# Fitting an antibody Fv to a charged, helical face of a RelE/ParE toxin

The chemical problem at this site is a mixed surface. The target, a type II toxin-antitoxin system RelE/ParE family toxin from Alphaproteobacteria, presents a mostly helical face where hydrophobic side chains lie among acids and arginines. A binder has to cover the greasy parts without burying charges that have no partner. All structures and outcomes here are computed predictions, and none has been tested at the bench.

Target sequence: MFRLRIAAAARADMDSIADFIRRDNPVRAESFIEEVARKIETIAERPMSFPLRTDLEGSFRSALHGSYLVIFGVRDEEVVIARVVHGARDIENLL

Starting Fv: VH: QVQLQQSRAELARPGASVKMSCKASGYDSLTHPMQWVKQRPGQALEWIGYIVMLIDLKKNNQKFKDKATLTADKSSSTAYMQLSSLTSDDSAVYYCARDHGRKGYWGQGTTLTVSS VL: DIVLTQSPAILSVTPGDSVSLSCRASQSVNNYLHWYQQRSHESPRLLITYASILASGIPSRFSGNGSGTDFTLNINSVETEDFGMYFCQQIQELPATFGGGTKLEIK

Folding the sequences together gives this model.
Amino acid sequence: MFRLRIAAAARADMDSIADFIRRDNPVRAESFIEEVARKIETIAERPMSFPLRTDLEGSFRSALHGSYLVIFGVRDEEVVIARVVHGARDIENLL
Amino acid sequence: QVQLQQSRAELARPGASVKMSCKASGYDSLTHPMQWVKQRPGQALEWIGYIVMLIDLKKNNQKFKDKATLTADKSSSTAYMQLSSLTSDDSAVYYCARDHGRKGYWGQGTTLTVSS
Amino acid sequence: DIVLTQSPAILSVTPGDSVSLSCRASQSVNNYLHWYQQRSHESPRLLITYASILASGIPSRFSGNGSGTDFTLNINSVETEDFGMYFCQQIQELPATFGGGTKLEIK
Repeated sequence: MFRLRIAAAARADMDSIADFIRRDNPVRAESFIEEVARKIETIAERPMSFPLRTDLEGSFRSALHGSYLVIFGVRDEEVVIARVVHGARDIENLL
Repeated sequence: QVQLQQSRAELARPGASVKMSCKASGYDSLTHPMQWVKQRPGQALEWIGYIVMLIDLKKNNQKFKDKATLTADKSSSTAYMQLSSLTSDDSAVYYCARDHGRKGYWGQGTTLTVSS
Repeated sequence: DIVLTQSPAILSVTPGDSVSLSCRASQSVNNYLHWYQQRSHESPRLLITYASILASGIPSRFSGNGSGTDFTLNINSVETEDFGMYFCQQIQELPATFGGGTKLEIK
């Protein structure tokens, strides 16, 4: 089991996405939070089963959840969740 | 089955701090938002905030921003709430709770008494 | 913050009566409103979710209706176990505020 750390930017991403969703659908905002939290749990259990992002500088991996990507790195048996972004975004400029 | 077990009643002096706990059991307890609610005797419920324990994602009611601090220990599936700078207005029963679909789960409550 | 106003504050009835409790929101909450029962010295108990959906294990004599700003909890043929406090809560936006409550008491 890898240690799990959530970067401040990733927390801000999830918070902002949930707030945006809540404007129109509070139920979906809550389910989004739950679903992303479960995806992050899966990432921490088996981080190497998710693809490397060769289009990004550094050793980042991504996991798809719906229309969102969870961007993370793995180092010294620690998983660091770096960002949570809508899949169409230009991710290179966010890292 | 989901269960929320809260810590014992607290007696504190004005100006002190207390930290109370809510231990969750059942599936998805770390990934589902857990809410904290205040109820002074004979009064309505006040929403304090929530925490998602696995990812330490929090929202606080602005009214409680400087009063209540929400934390968690995910290895023990336990959420914590610390109340600081206590006054008599903080004397209340505090609940942890979560709703999931058509089911609501509430802890038994922790009574805080702040006396001079 | 969204203010929920419950009325009446106290409702005195005889077992067997049918009653309606009101919850009015200061702005639209669509159908994102829950109802709770709290008996004396107990934790709140979820009765109705999303204005009209009966929570698991709740007797069918409870029902809810309304949307937007005006909501009603109905209790058909009140039983002795139904006396206590009733609260509404909105989850349209945070903070997820509660109403002031209605006390249902025996006449």

Numbering runs sequentially along each chain, not by an antibody scheme. Binder residues are marked VH or VL, and unmarked residues belong to the target. At the start, VH CDR-H1 and CDR-H2 cover the helix from Glu30 to Glu41 and reach Leu4, Ile6 and Met14, while VL meets Arg22, Pro26 and Val27. This design is the first running best.

## Round 1: VH Leu57Ile

VH Leu57, in CDR-H2, packs against target Ile33. Benchmarked against the running best, the Leu57Ile variant ranks lower for predicted binding. The isoleucine rests against Arg11 instead of Ile33. Moving the branch closer to the backbone probably spoils the fit to that hydrophobic partner, and the swap is dropped.

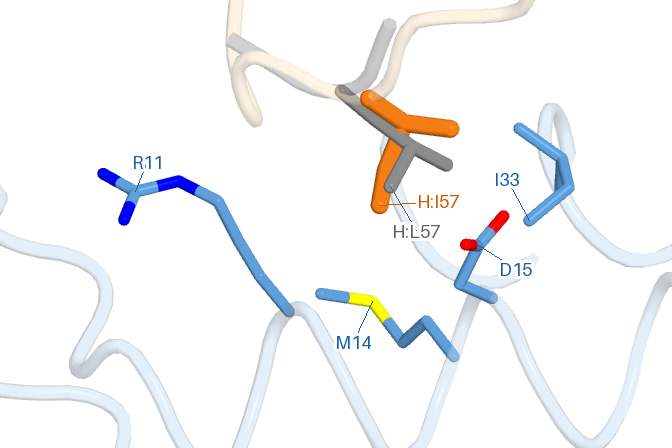
VH Leu57Ile with target Arg11, Met14, Asp15 and Ile33; in the close-ups the old side chain is gray, the new one orange and the target blue. Throughout, dashed lines are the polar contacts of just the one model drawn; the text counts only contacts that most of the models share.

## Round 2: VH Thr31Ser + VH Leu57Met + VL Ile91Val + VL Gln92Met

VH Thr31 in CDR-H1 lies against Ala37 and Arg38, and VH Leu57 against Ile33. In CDR-L3, the backbone of VL Ile91 hydrogen-bonds to Arg22, while VL Gln92 only grazes Arg22, Arg23 and Pro26. With these swaps in place, predicted binding falls sharply. The variant cannot be placed reliably on the target, so no single swap can be blamed, and none is kept.

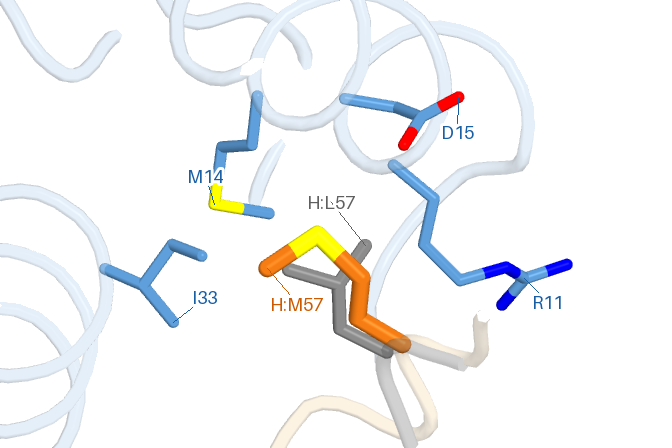
VH Leu57Met with target Arg11, Met14, Asp15 and Ile33.

## Round 3: VL Leu94Gly

VL Leu94, in CDR-L3, leans on Arg22. Under Leu94Gly, computed affinity for the target goes down steeply. No dependable binding geometry emerges. Glycine removes the side chain and frees the backbone, which may leave the loop too loose to hold its place. The leucine stays.

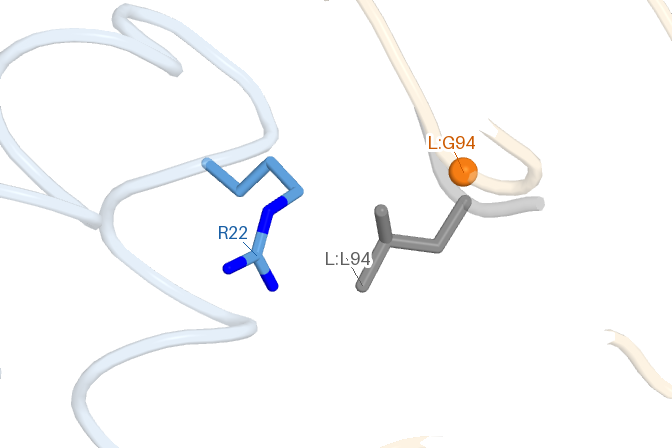
VL Leu94Gly with target Arg22.

## Round 4: VL Tyr32His

VL Tyr32, in CDR-L1, covers Pro26 and Val27. Benchmarked against the running best, the Tyr32His variant ranks lower for modelled binding. Histidine keeps Pro26 but loses Val27. Its smaller, more polar ring is likely a poorer lid for this nonpolar patch, so the tyrosine remains.

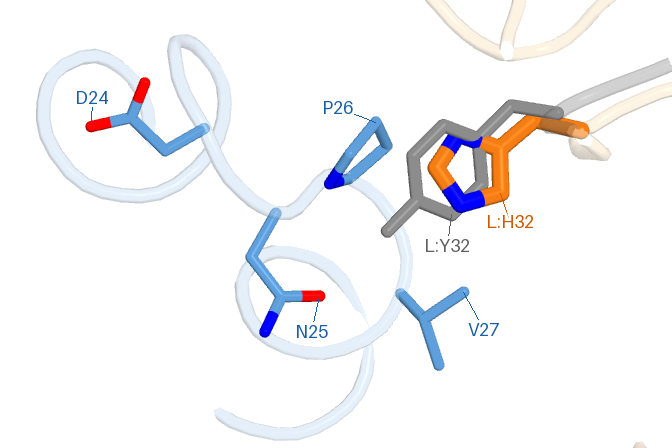
VL Tyr32His with target Asp24, Asn25, Pro26 and Val27.

## Round 5: VL Ile91Trp

VL Ile91 meets the target through its backbone hydrogen bond to Arg22. With Ile91Trp in place, predicted binding falls. The bond disappears, and the tryptophan only brushes Pro26 and Glu30. The indole seems to add bulk without finding a surface to settle on, and it is not kept.

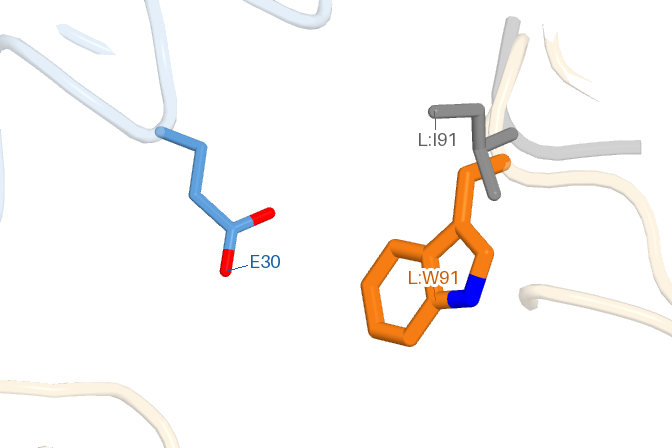
VL Ile91Trp with target Glu30.

## Round 6: VL Gln92Arg

VL Gln92 sits at the fringe of Arg22, Arg23 and Pro26. Under Gln92Arg, predicted affinity for the target goes up. The arginine hydrogen-bonds to the backbone of Arg23 and packs against Pro26. Target Arg22 trades its bond to VL Ile91 for one to VH Tyr50, though it also comes near the like charge of VH Lys59. A long hydrogen-bond donor probably suits the exposed carbonyls at this helix end. This variant becomes the running best.

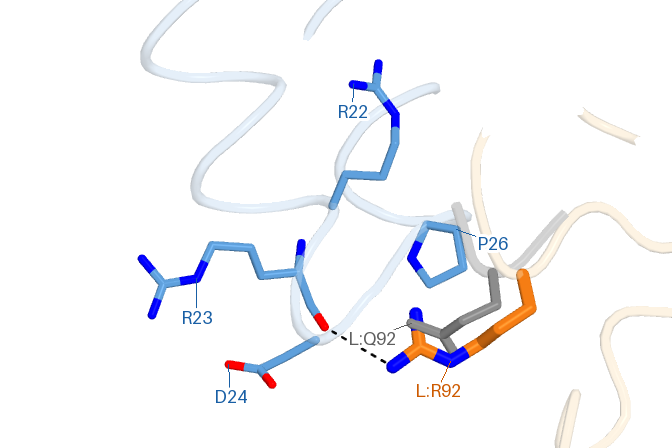
VL Gln92Arg with target Arg22, Arg23, Asp24 and Pro26.

## Round 7: VH Leu57Tyr

VH Leu57 now touches Asp15 as well as Ile33. Benchmarked against the running best, the Leu57Tyr variant ranks about equally for predicted binding. Tyrosine keeps that packing and adds hydrogen bonds to Asp15 and Arg22, while VH His32 loses one to Glu30. The new bonds may only repay the cost of shedding water. The running best is unchanged.

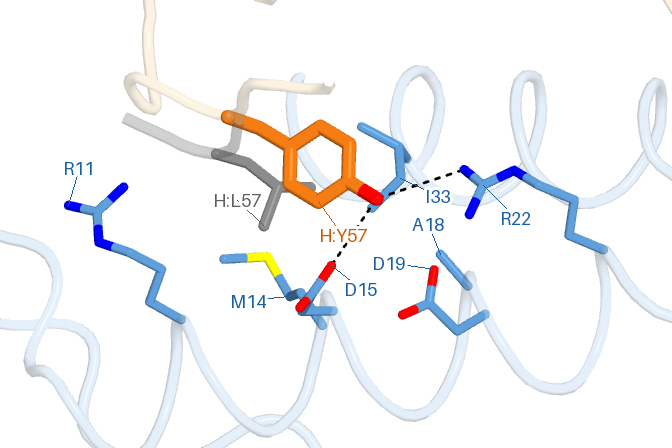
VH Leu57Tyr with target Arg11, Met14, Asp15, Ala18, Asp19, Arg22 and Ile33.

## Round 8: VL Arg92Glu

VL Arg92 holds the Arg23 backbone and lies against Pro26. With Arg92Glu in place, computed binding falls steeply. Glutamate makes only glancing contact with Arg22 and Pro26. Arg22 returns from VH Tyr50 to VL Ile91, and VH His32 lets go of Glu30. An acid might seem a natural partner for the target's arginines, but a carboxylate cannot donate to a carbonyl, and nearby Asp24 may repel it. The arginine is retained.

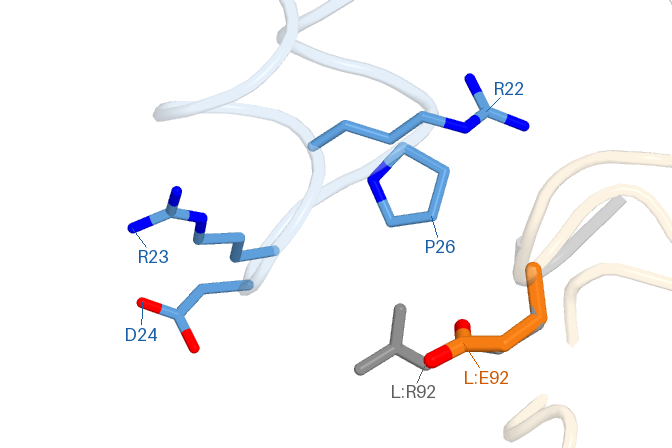
VL Arg92Glu with target Arg22, Arg23, Asp24 and Pro26.

## Round 9: VH Pro33Phe

VH Pro33, in CDR-H1, rests on Glu30. Under Pro33Phe, modelled affinity for the target goes up. The ring spreads across Glu30, Ile33 and Glu34. There are costs: VH His32 loses its hydrogen bonds to those glutamates, and VH Asp28 gives up a salt bridge with Arg38 and approaches Glu41. Covering Ile33 and the glutamates' nonpolar stems apparently outweighs these losses. This is the new running best.

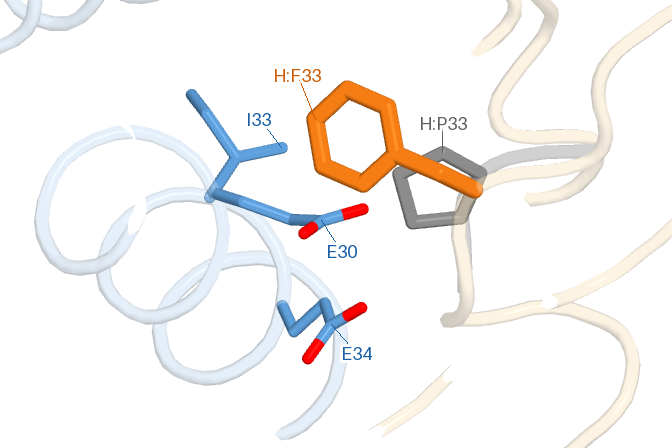
VH Pro33Phe with target Glu30, Ile33 and Glu34.

## Round 10: VH Phe33Asp + VL Tyr32Pro + VL Tyr50Phe + VL Ile91Trp

VH Phe33 covers Glu30, Ile33 and Glu34. VL Tyr32 spans Pro26 and Val27, VL Tyr50 in CDR-L2 meets Val27, and VL Ile91 just reaches Pro26. Benchmarked against the running best, this variant ranks far lower for predicted binding. Its position on the target is uncertain. An aspartate between glutamates and the loss of the ring over Pro26 are plausible causes, but the effects cannot be separated. The set is discarded.

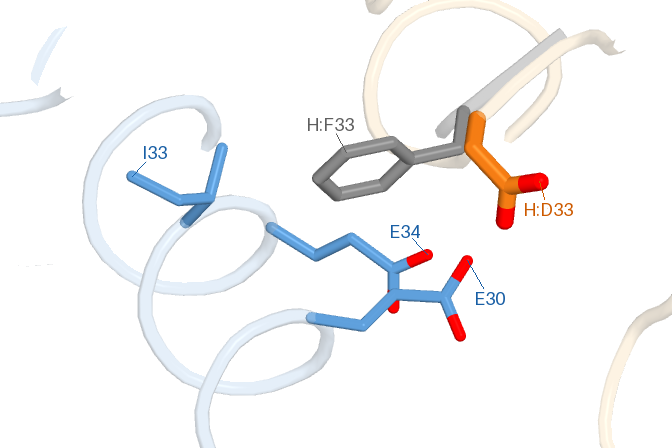
VH Phe33Asp with target Glu30, Ile33 and Glu34, the variant laid onto the earlier design's pose.

## Round 11: VH Leu57Tyr

VH Leu57 still packs against Asp15 and Ile33, now in a design carrying VH Phe33. With Leu57Tyr in place, predicted binding stays roughly level. Tyrosine preserves the packing and hydrogen-bonds to Arg22. VH Tyr50 gains a bond to Glu30 and the VH Phe33 backbone gains one to Glu34, while VH His100 loses its bond to Glu34. The polar contacts seem to reshuffle without net benefit, and the leucine stays.

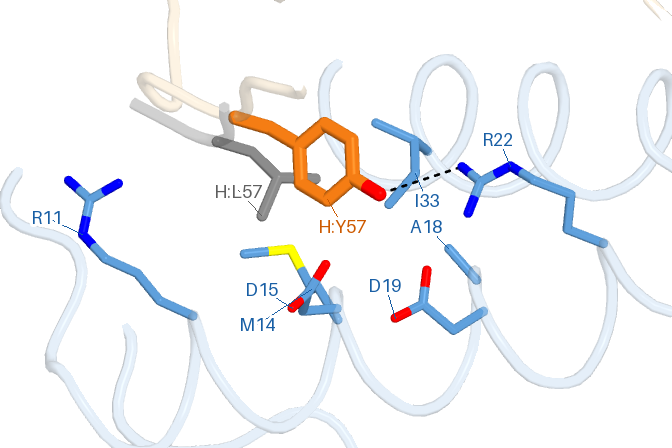
VH Leu57Tyr with target Arg11, Met14, Asp15, Ala18, Asp19, Arg22 and Ile33.

## Round 12: VH Leu54Val + VH Asp56Glu + VH Leu57Tyr + VH Asp99Ile

In CDR-H2, VH Leu54 packs against Leu4 and Glu41, VH Asp56 grazes Arg11, and VH Leu57 meets Asp15 and Ile33. VH Asp99, in CDR-H3, skims Glu30. Under these swaps, expected affinity for the target holds about steady. The valine keeps Glu41 but exchanges Leu4 for Ala37, and the tyrosine adds a hydrogen bond to Asp15. The backbones of VH Ile55 and VH Glu56 bond to Arg11, while VH Ile99 finds no lasting partner. Framework VH Lys74 loses its bond to the Leu4 backbone. Gains and losses may cancel, and nothing is carried forward.

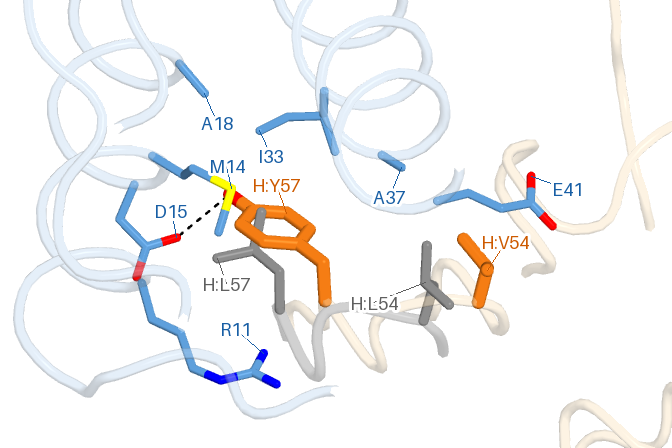
VH Leu57Tyr and VH Leu54Val with target Arg11, Met14, Asp15, Ala18, Ile33, Ala37 and Glu41.

## Round 13: VH Leu54Phe

VH Leu54 sits against Leu4 and Glu41, where a target strand meets the helix. Benchmarked against the running best, the Leu54Phe variant ranks far lower for computed binding. The ring keeps these neighbors and reaches Ile40, but the Fv shifts and VH Thr31 comes away from Ala37 and Arg38. The space is probably too tight for phenylalanine, so the leucine is kept.

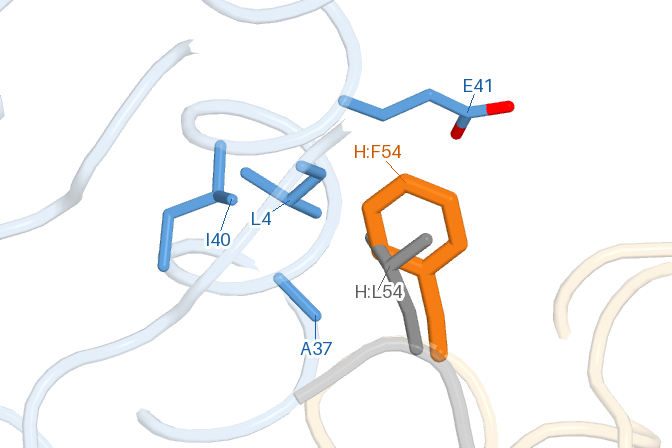
VH Leu54Phe with target Leu4, Ala37, Ile40 and Glu41.

## Round 14: VH His32Arg + VH Asp56Glu + VH His100Asp + VL Ala96Lys

VH His32 in CDR-H1 packs against Glu34, and VH His100 in CDR-H3 hydrogen-bonds to it. VH Asp56 hardly reaches Arg11, and VL Ala96 in CDR-L3 has no stable contact. With these swaps in place, predicted binding rises.

VH Arg32 forms a salt bridge with Glu34, despite lying near Arg38, and VL Lys96 forms one with Glu30. The backbones of VH Ile55 and VH Glu56 bond to Arg11, and VH Leu57 gains Met14. VH Asp100 has no consistent target contact. Pairing the glutamates is an attractive explanation, particularly as the Arg11 bonds also appear in round 12 without a gain, but no swap is isolated. All four enter the running best.

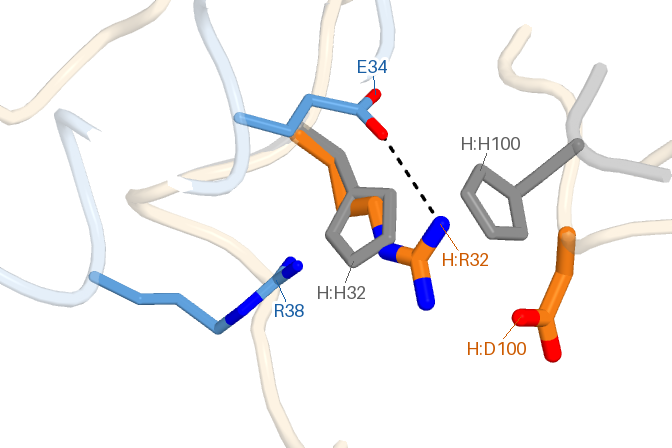
VH His32Arg and VH His100Asp with target Glu34 and Arg38.

## Round 15: VL Leu94Gln

VL Leu94 still lies against Arg22. Under Leu94Gln, predicted affinity for the target holds roughly steady. Glutamine only skims Arg22 and Glu30. VH Leu57 loses Met14 and Asp15, and VH Lys59 loses its salt bridge with Asp15. The contacts do not explain why this costs so little. Set beside round 3, it suggests that having a side chain here matters more than its being hydrophobic, although the backgrounds differ. The swap is not adopted.

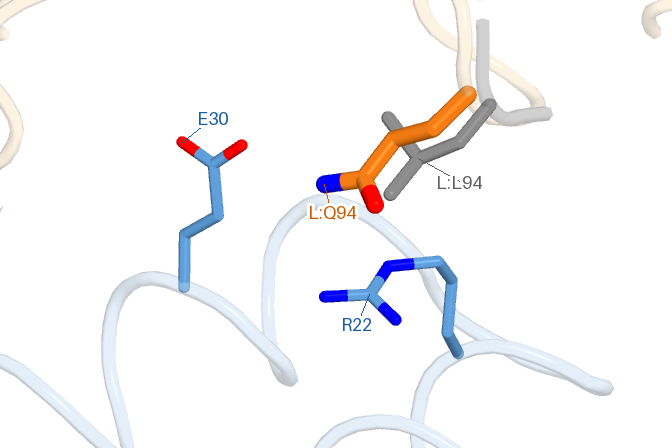
VL Leu94Gln with target Arg22 and Glu30.

## Round 16: VH Asp28Asn + VH Ile55Gln + VL Tyr50Leu + VL Arg92Glu

VH Asp28 in CDR-H1 grazes Arg38. VH Ile55 in CDR-H2 nestles among Ile6, Met14 and Ile40, its backbone bonded to Arg11. VL Tyr50 covers Val27, and VL Arg92 bonds to the Arg22 and Arg23 backbones while packing against Pro26. Benchmarked against the running best, this variant ranks far lower for predicted binding.

VH Asn28 and VH Gln55 make no lasting contact, VL Leu50 and VL Glu92 keep only faint ones, and VH Phe33 leaves Ile33. Arg92Glu is costly alone in round 8, and a polar amide likely fits poorly in the hydrophobic cluster, but their shares are unknown. None of the swaps is kept.

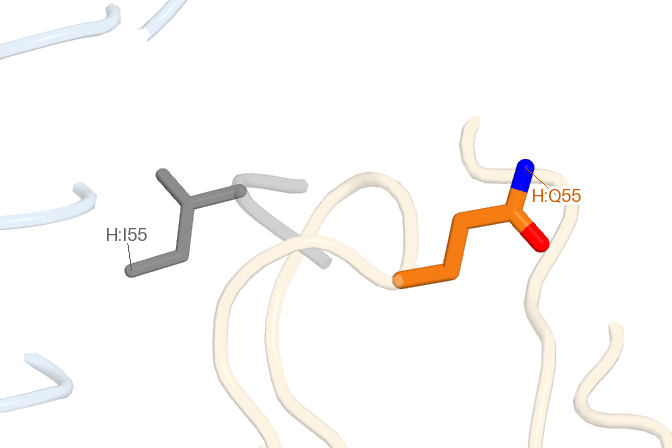
VH Ile55Gln with the old binder laid onto the new pose and no target residue close enough to be drawn.

## The final design

The overall best is the round 14 design, which carries VH His32Arg + VH Pro33Phe + VH Asp56Glu + VH His100Asp + VL Gln92Arg + VL Ala96Lys. Its predicted binding is far better than that of the start, and its interface is modelled with confidence.

Final Fv: VH: QVQLQQSRAELARPGASVKMSCKASGYDSLTRFMQWVKQRPGQALEWIGYIVMLIELKKNNQKFKDKATLTADKSSSTAYMQLSSLTSDDSAVYYCARDDGRKGYWGQGTTLTVSS VL: DIVLTQSPAILSVTPGDSVSLSCRASQSVNNYLHWYQQRSHESPRLLITYASILASGIPSRFSGNGSGTDFTLNINSVETEDFGMYFCQQIRELPKTFGGGTKLEIK

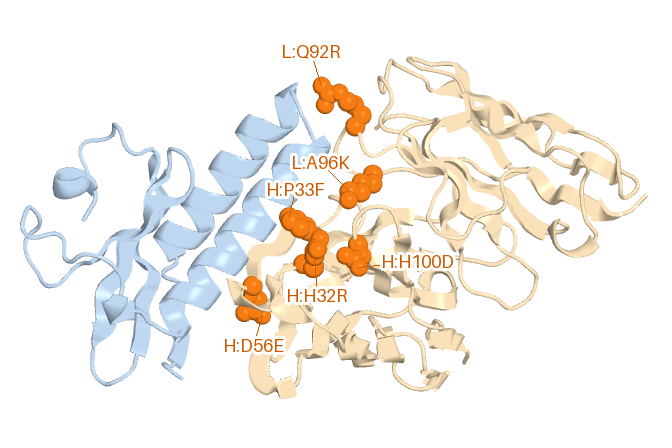
The whole final complex, with the target pale blue, the binder pale orange and the side chains that differ from the start as orange spheres.

## What this target wants

The predictions favor well-fitted hydrophobic side chains in CDR-H2. VH 54 takes leucine against Leu4, and VH 57 takes leucine or tyrosine against Ile33. VH Ile55 fills the Ile6, Met14 and Ile40 cluster, though it is never varied alone. Aromatic rings are favored at VH 33, over Ile33 and its neighboring glutamates, and at VL 32, where tyrosine covers Pro26 and Val27.

Around this packing, the predictions favor long basic side chains. The clearest case is VL Arg92, which bonds to the target backbone at Arg22 and Arg23. VH Arg32 and VL Lys96 pair with Glu34 and Glu30, though their support comes only from a combined change. VH Lys59 bridges Asp15 and Asp19 in both the starting and final designs.

The predictions argue against glutamate at VL 92, glycine at VL 94, histidine at VL 32, isoleucine at VH 57, and bulky rings at VH 54 or VL 91. Added contacts are worth little if they displace the Fv or merely trade one hydrogen bond for another.